# A nanobody against an SDR family oxidoreductase

The target was an NAD(P)-dependent oxidoreductase of the short-chain dehydrogenase/reductase (SDR) family from Bacilli, and the sequence used may represent only part of the protein. The site spanned two helices, the edge of a β-sheet and adjoining loops, mixing charged, polar and hydrophobic side chains.

Target sequence: MNLDLRGKTALVTGSTSGIGKAIAASLAKEGASVIINGRRQEKVNQTIDELKGQFPEAVLQAAPYDLGTEKGCQSLLAAFPDGDI

Starting nanobody: QVQLQESGGGLVQTGGSLRLSCKASGRTSILRSMAWSRQAPGKQREFVASIILAAGNSYYSGSVKGRFTVSRDNAKETVYLQMNDLKPEDSAVYYCAAARKVYQGRYLNYYEYWGRGTQVTVSS

Computed backbone of the complex, before any changes:
């Protein structure tokens, strides 16, 4: 499927493995800018590096924040201010 | 349109400390992340540390974790690398890098702006 998502930004929560990672890969393949999320910074970084290797033109960003906590959500909002998502 | 300038390199003995600075100038408001890399003679440039400018979270390579600390002073548009317990294998040219996107991985080609580097030499 070719949806042409250029110019769109997507946050995929829990995207370092499983279904979330597959969704992130599909969105990146279709031209979206994708924010990779997970609690573990190393896993987020590893996922981005793998996807960038598969899709060299992909725009991938890191959200190594636990979105089940207020602190994690506040960190996400600080890293991606209004209009970035 | 963004310029990065490293400073603070020099000669130190094994076990010593140095603090590197990287001043960003120009259109710095577009920057979201900054990083340090290094290149020793005959080796590929390697990731050292990174920081998300707005959120302040940092990430380190395994070889420097626990010894190096990256920090930022956004009002001065400067990031720092505090290097403690230096070893001869830390000898390299250290480069500052920056990107318009939030990124903390080891993929150095993600960084769009690069400084000219500062030499760090650790003697035994």
């Amino acid at each position: 499927m070719n949806l042409d998502l250029r110019g769109k930004t997507a946050l995929v929560t829990g995207s370092t493995s499983g279904i979330g990672k597959a969704i992130a890969a599909s969105l990146a393949k279709e031209g979206a800018s994708v924010i990779i999320n997970g609690r573990r910074q190393e896993k987020v970084n590893q996922t981005i590096d793998e996807l960038k290797g598969q899709f060299p033109e992909a725009v991938l960003q890191a959200a190594p924040y636990d979105l089940g906590t207020e602190k994690g959500c506040q960190s996400l909002l600080a890293a991606f201010p209004d209009g970035d998502i | 349109q963004v310029q990065l300038q490293e400073s603070g390199g020099g000669l130190v003995q094994t076990g010593g400390s140095l603090r590197l600075s990287c001043k960003a100038s120009g259109r710095t408001s577009i920057l979201r992340s900054m990083a340090w890399s290094r290149q020793a003679p005959g080796k590929q440039r390697e990731f050292v540390a990174s920081i998300i400018l707005a959120a302040g979270n940092s990430y380190y390579s395994g070889s420097v974790k626990g010894r190096f600390t990256v920090s930022r002073d956004n009002a001065k548009e400067t990031v720092y690398l505090q290097m403690n317990d230096l070893k001869p294998e830390d000898s390299a040219v250290y480069y500052c890098a920056a990107a318009r996107k939030v990124y903390q991985g080891r993929y150095l080609n993600y960084y769009e702006y690069w400084g000219r580097g500062t030499q760090v030499t650790v003697s035994s």

Residues are numbered sequentially along each chain, without an antibody numbering scheme. Every structure and binding effect described here was computed, and none was measured. Each variant was built from the running best and compared with it, beginning with the starting nanobody.

## Y59N

The nanobody's Y59, in CDR2, lay against target Q41, E42 and N45 and hydrogen-bonded to E42. In our computational screen, Y59N was predicted to leave binding about unchanged, and it was not kept. Asparagine only grazed target Q41 and N45, suggesting that the ring's contacts were dispensable in this background.

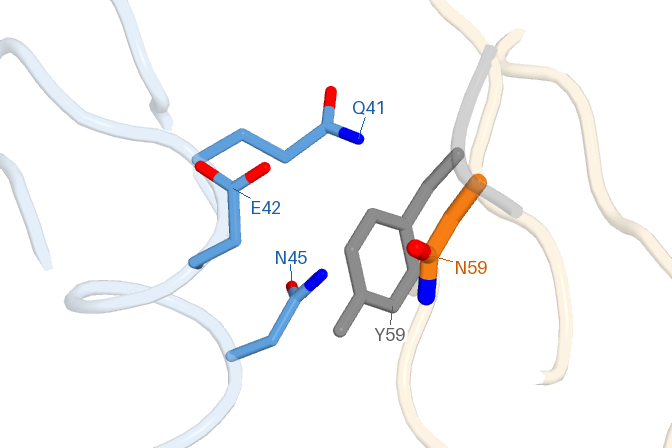
Y59N beside target Q41, E42 and N45, with the old side chain gray, the new one orange and target residues blue. Here and below, any dashes link polar atoms that lie close in one sampled model; the discussion ignores those that don't recur across predictions.

## A55V/Y107H

A55, in CDR2, touched target A79, while Y107, in CDR3, rested against target K52. The A55V/Y107H variant performed better in the predictions and became the running best. Valine reached target Y65 and S75 as well as A79, and histidine hydrogen-bonded to target D49. Fuller hydrophobic packing or the new polar contact could have helped; this variant did not separate them.

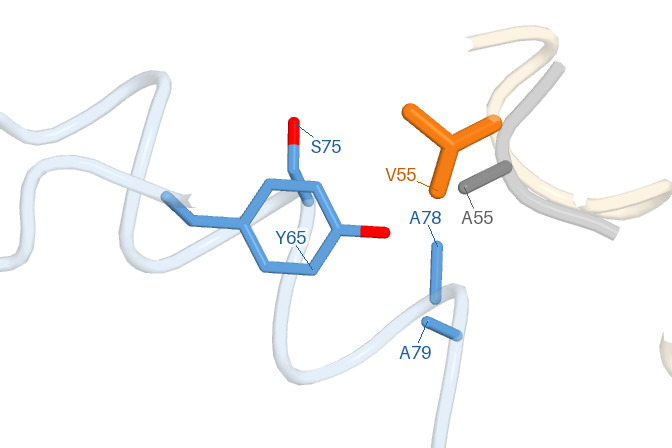
A55V with target Y65, S75, A78 and A79.

## K101G

K101, in CDR3, lay across target V59 and Q61 on the edge strand. One would expect the K101G variant to bind far more weakly than the running best. No reliable bound arrangement emerged. Glycine removes the side chain and frees the backbone, so both packing and loop shape may have suffered.

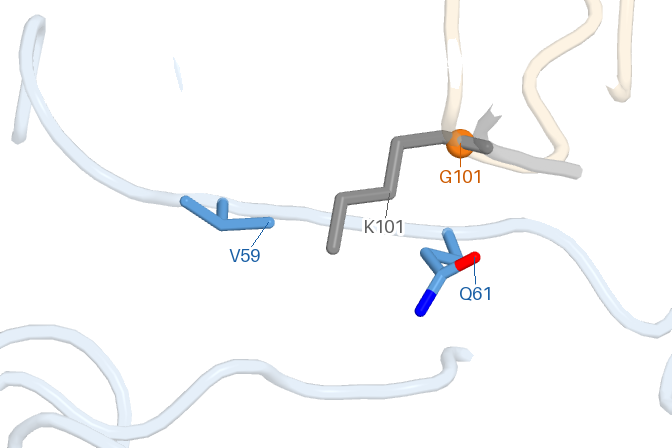
K101G with target V59 and Q61.

## S58T

S58, in CDR2, hydrogen-bonded to target Q41 through its backbone. Our screen predicted that S58T would weaken binding. The bond survived, but nanobody A54 lost contact with target A78, and V55 with target Y65. The branched threonine may have shifted the loop.

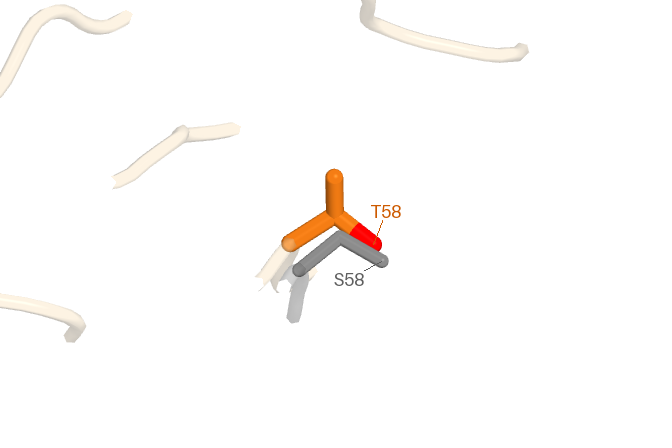
S58T, with no target residue close enough to be drawn.

## I52V

I52, in CDR2, by now only brushed target A62, Y65 and A79. Against the target, the I52V variant was predicted to perform better, and it became the running best. Valine itself merely grazed target Y65, but nanobody Q104 gained a hydrogen bond to target N45 and contact with P64. The smaller side chain may have let neighboring loops settle more favorably.

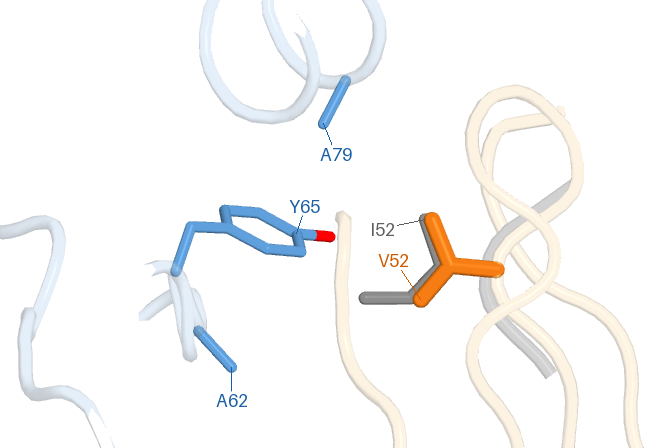
I52V with target A62, Y65 and A79.

## A54S/N57P

In CDR2, A54 touched target A78, while N57 lay against target Y65 and hydrogen-bonded to it and to Q41. One would expect A54S/N57P to bind much more weakly than the running best. The complex could not be modelled convincingly. Proline lacks asparagine's amide and constrains the backbone, a plausible cause, although the serine may have contributed.

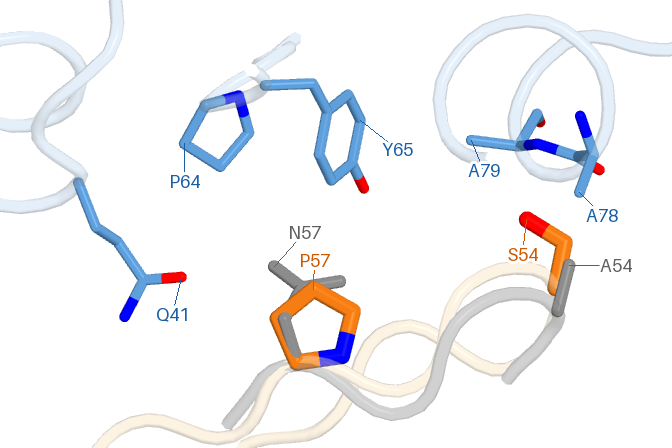
A54S/N57P, laid onto the earlier design's pose, with target Q41, P64, Y65, A78 and A79.

## N57S/S58I

N57 engaged target Q41 and Y65, and the backbone of S58 also bonded to Q41. In the screen, N57S/S58I was predicted to weaken binding severely. No dependable binding mode was found. Serine may have been too short to replace asparagine, and isoleucine repeated the branching of S58T, but their effects could not be separated.

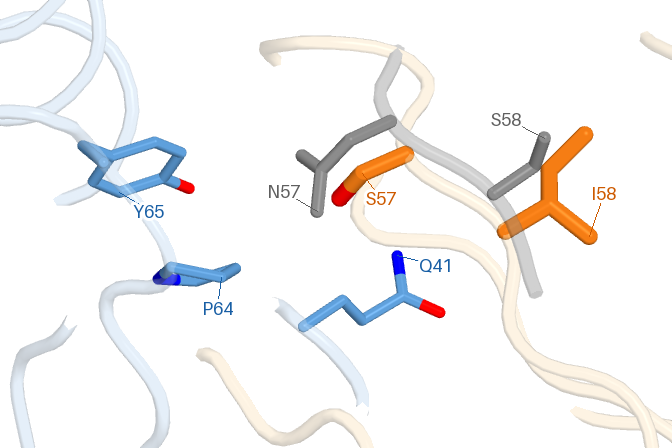
N57S/S58I with target Q41, P64 and Y65.

## N109S

N109, in CDR3, had no persistent contact with the target. The N109S variant performed on par with the running best in the predictions and was not kept. Serine made no lasting contact either, as might be expected of a small polar exchange outside the interface.

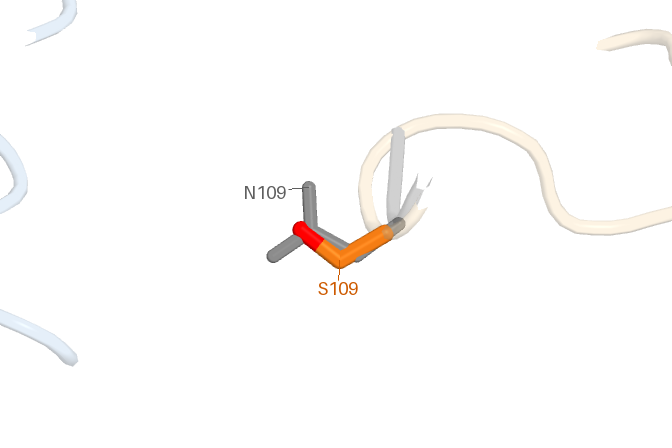
N109S, with no target residue close enough to be drawn.

## Y103G

Y103, in CDR3, made only glancing contact with target I48, D49 and A62. One would expect Y103G to bind far less tightly than the running best. It yielded no trustworthy complex. Such light contacts did not explain the loss; the ring may have supported CDR3, or glycine may have made the loop too mobile.

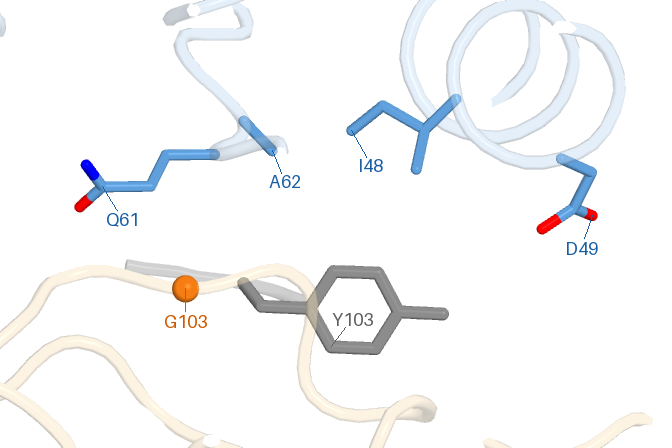
Y103G with target I48, D49, Q61 and A62.

## R32S/Y59N

R32, in CDR1, formed a salt bridge with target D84, while Y59 touched and hydrogen-bonded to target E42. Our screen predicted a large loss of binding for R32S/Y59N. The nanobody could not be placed with confidence. Since Y59N alone had been tolerated, suspicion fell on the lost arginine, although that earlier comparison used a different background.

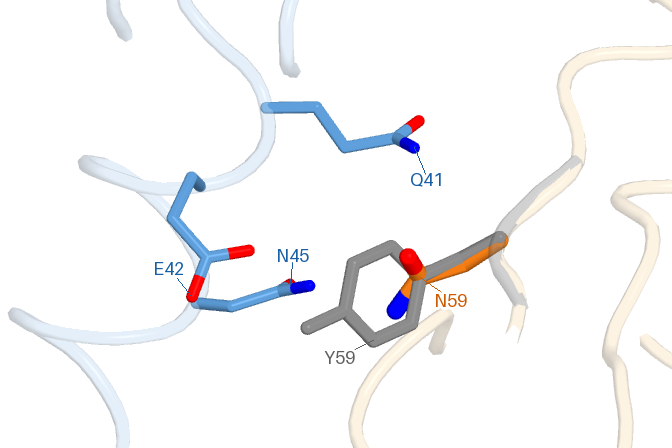
Y59N from R32S/Y59N, laid onto the earlier design's pose, with target Q41, E42 and N45.

## N57S/R106H

N57 hydrogen-bonded to target Q41 and Y65, whereas R106, in CDR3, had no stable partner at this stage. Against the target, N57S/R106H was predicted to perform far worse than the running best. Serine lost the hydrogen bonds and only skimmed Y65, while histidine grazed target D49. This again pointed to the asparagine, though it was never mutated alone.

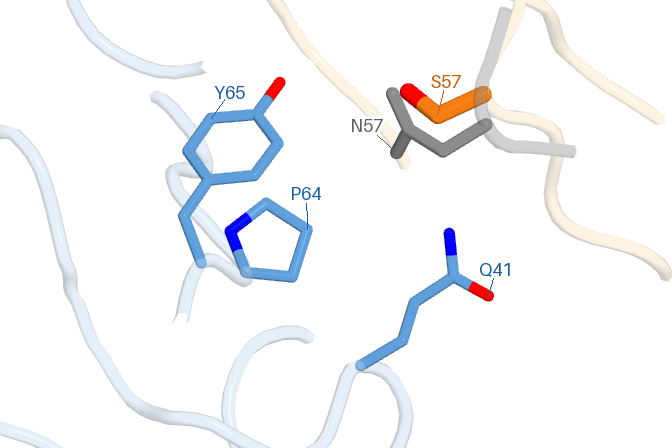
N57S from N57S/R106H, with target Q41, P64 and Y65.

## V55L/Q104Y

V55 nestled against target Y65, S75 and A79; Q104, in CDR3, touched target Q41 and P64 and hydrogen-bonded to N45. One would expect V55L/Q104Y to bind much more weakly than the running best. Leucine traded target A79 for A78, and tyrosine reached target A62 but lost the N45 bond. Nanobody N57 also lost its hydrogen bonds, suggesting that one or both larger side chains displaced polar contacts.

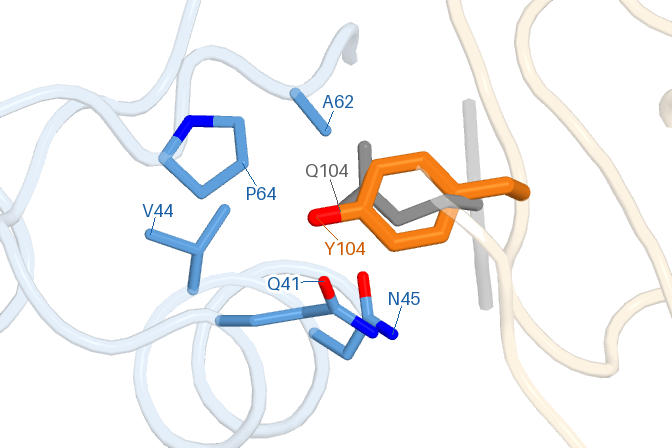
Q104Y from V55L/Q104Y, with target Q41, V44, N45, A62 and P64.

## A54F

A54 presented its methyl group to target A78. In our screen, A54F was predicted to leave binding essentially unchanged, and it was not kept. The ring lay against target P81 instead, while nanobody V55 picked up A78. There seemed to be room for bulk here, but little reward.

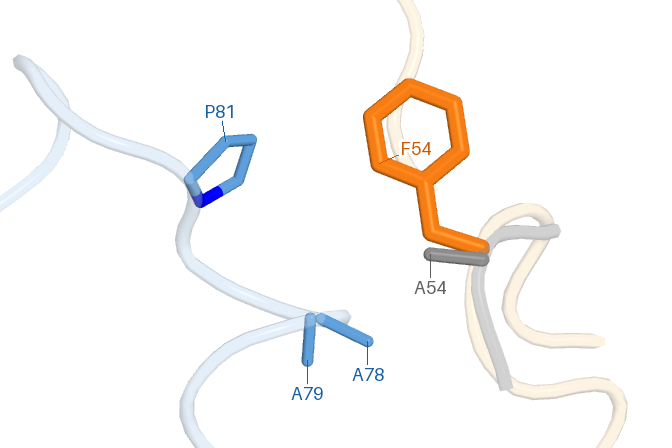
A54F with target A78, A79 and P81.

## K101H

K101 rested on target V59 and Q61. The K101H variant performed far worse than the running best in the predictions. Histidine kept both partners, but hydrogen bonds from nanobody N57 to target Q41 and from Q104 to target N45 disappeared. A shorter, mostly neutral ring may have seated the nanobody differently.

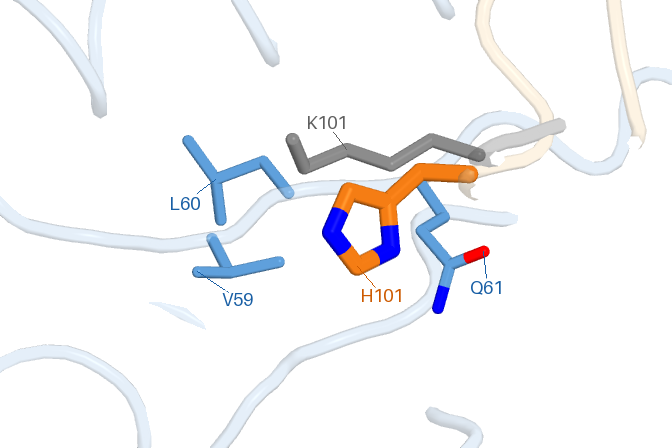
K101H with target V59, L60 and Q61.

## A54R

A54 still contacted target A78. One would expect A54R to bind about as tightly as the running best, which stayed in place. Arginine touched target A78 and P81, and nanobody R32 gained a salt bridge with target D82. Tolerance of both phenylalanine and arginine suggested an open position at the rim.

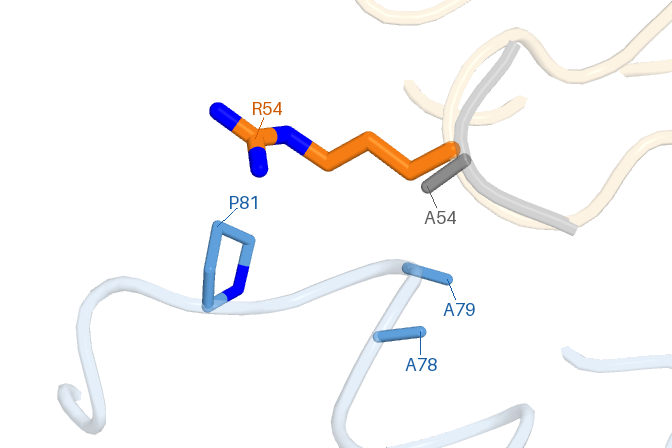
A54R with target A78, A79 and P81.

## Y110D

Y110, in CDR3, sat loosely beside target I48, K52 and L60. In our computational screen, Y110D was predicted to strengthen binding, and it became the running best. Aspartate formed a salt bridge with target K52, and the nanobody's framework K65 gained one with target E42. Complementary charge probably served better than a poorly seated ring, even though nanobody N57 lost its bond to target Q41.

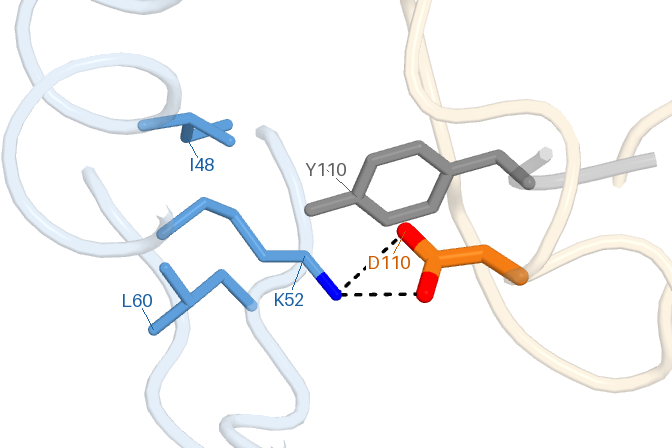
Y110D with target I48, K52 and L60.

## H107Y

H107 touched target D49 and K52 and hydrogen-bonded to D49. Against the target, the H107Y reversion was predicted to perform on par with the running best, so histidine stayed. Tyrosine preserved those interactions and added target I48. Either polar ring apparently sufficed, hinting that A55V drove the earlier joint gain, although the background had since changed.

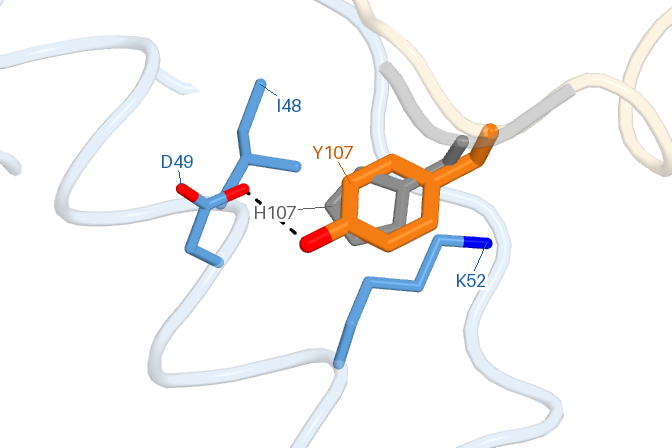
H107Y with target I48, D49 and K52.

## Y103W/R106L

Y103 now lay along target V59, L60 and Q61, and R106 formed a salt bridge with target D49. One would expect Y103W/R106L to bind more weakly than the running best. Tryptophan retained the strand contacts, but leucine found no lasting partner. The missing salt bridge was the likelier cause, though a cost from the larger ring could not be excluded.

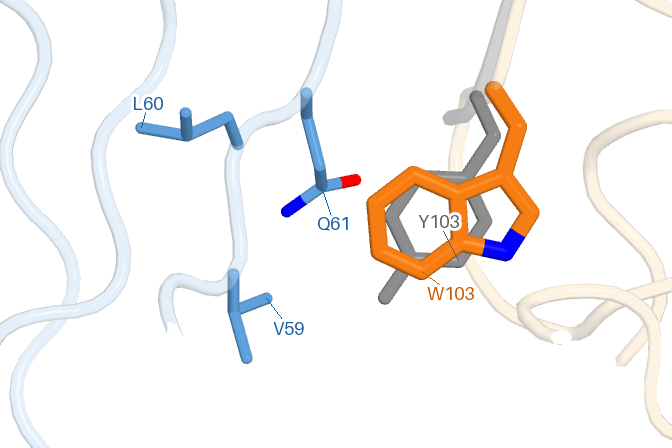
Y103W from Y103W/R106L, with target V59, L60 and Q61.

## K101F

K101 remained against target V59 and Q61. Our screen predicted that K101F would weaken binding greatly. Phenylalanine kept both partners, while nanobody Y103 lost target V59 and CDR2 lost some packing. With glycine and histidine also disfavored, lysine's flexible reach or positive charge probably mattered, though its uncharged partners did not reveal which.

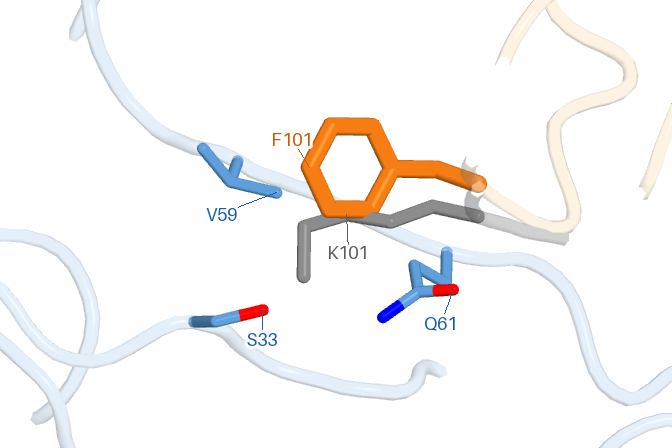
K101F with target S33, V59 and Q61.

## The final design

The best design carried I52V/A55V/Y107H/Y110D. It was predicted to bind far better than the starting nanobody, with a confidently modelled interface.

Final nanobody: QVQLQESGGGLVQTGGSLRLSCKASGRTSILRSMAWSRQAPGKQREFVASIVLAVGNSYYSGSVKGRFTVSRDNAKETVYLQMNDLKPEDSAVYYCAAARKVYQGRHLNDYEYWGRGTQVTVSS

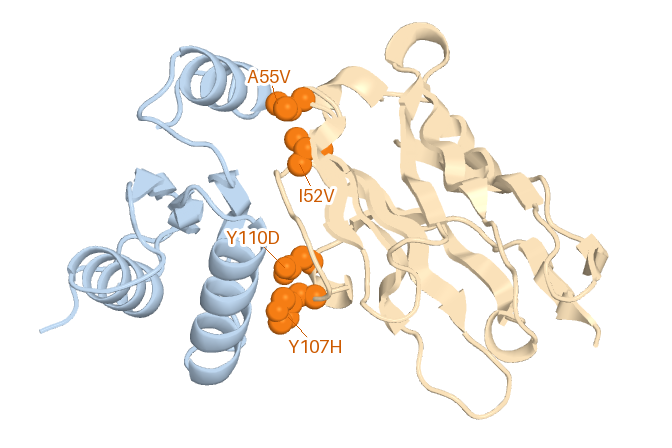
The whole final complex, with the target pale blue, the nanobody pale orange and side chains that differ from the start as orange spheres.

## What this target wants from a binder

The predictions favored a CDR3 laid along the target's edge strand. Nanobody V102, never mutated, made backbone hydrogen bonds to target Q61 and A62. On either side, lysine was preferred at 101, where glycine and rings were costly, and tyrosine at 103, where glycine should be avoided.

Around the target's charged residues, the predictions favored complementary partners. Aspartate at nanobody position 110 paired with target K52, and either histidine or tyrosine at 107 bonded to target D49. Nanobody R106 with target D49, K65 with E42, and R32 with D82 completed the modelled salt bridges, though none was tested alone.

In CDR2, compact side chains were favored: valine at 52, serine at 58, and valine at 55 against target Y65, S75 and A79. The amides of nanobody N57 and Q104, bonded to target Y65 and N45 respectively, appeared worth keeping, although that evidence came from paired mutations. Positions 54 and 109 tolerated the single changes tried, as did 59 in the starting design. Overall, the predictions favored close fit and matched charge, and no variant gained from introducing a large hydrophobic side chain.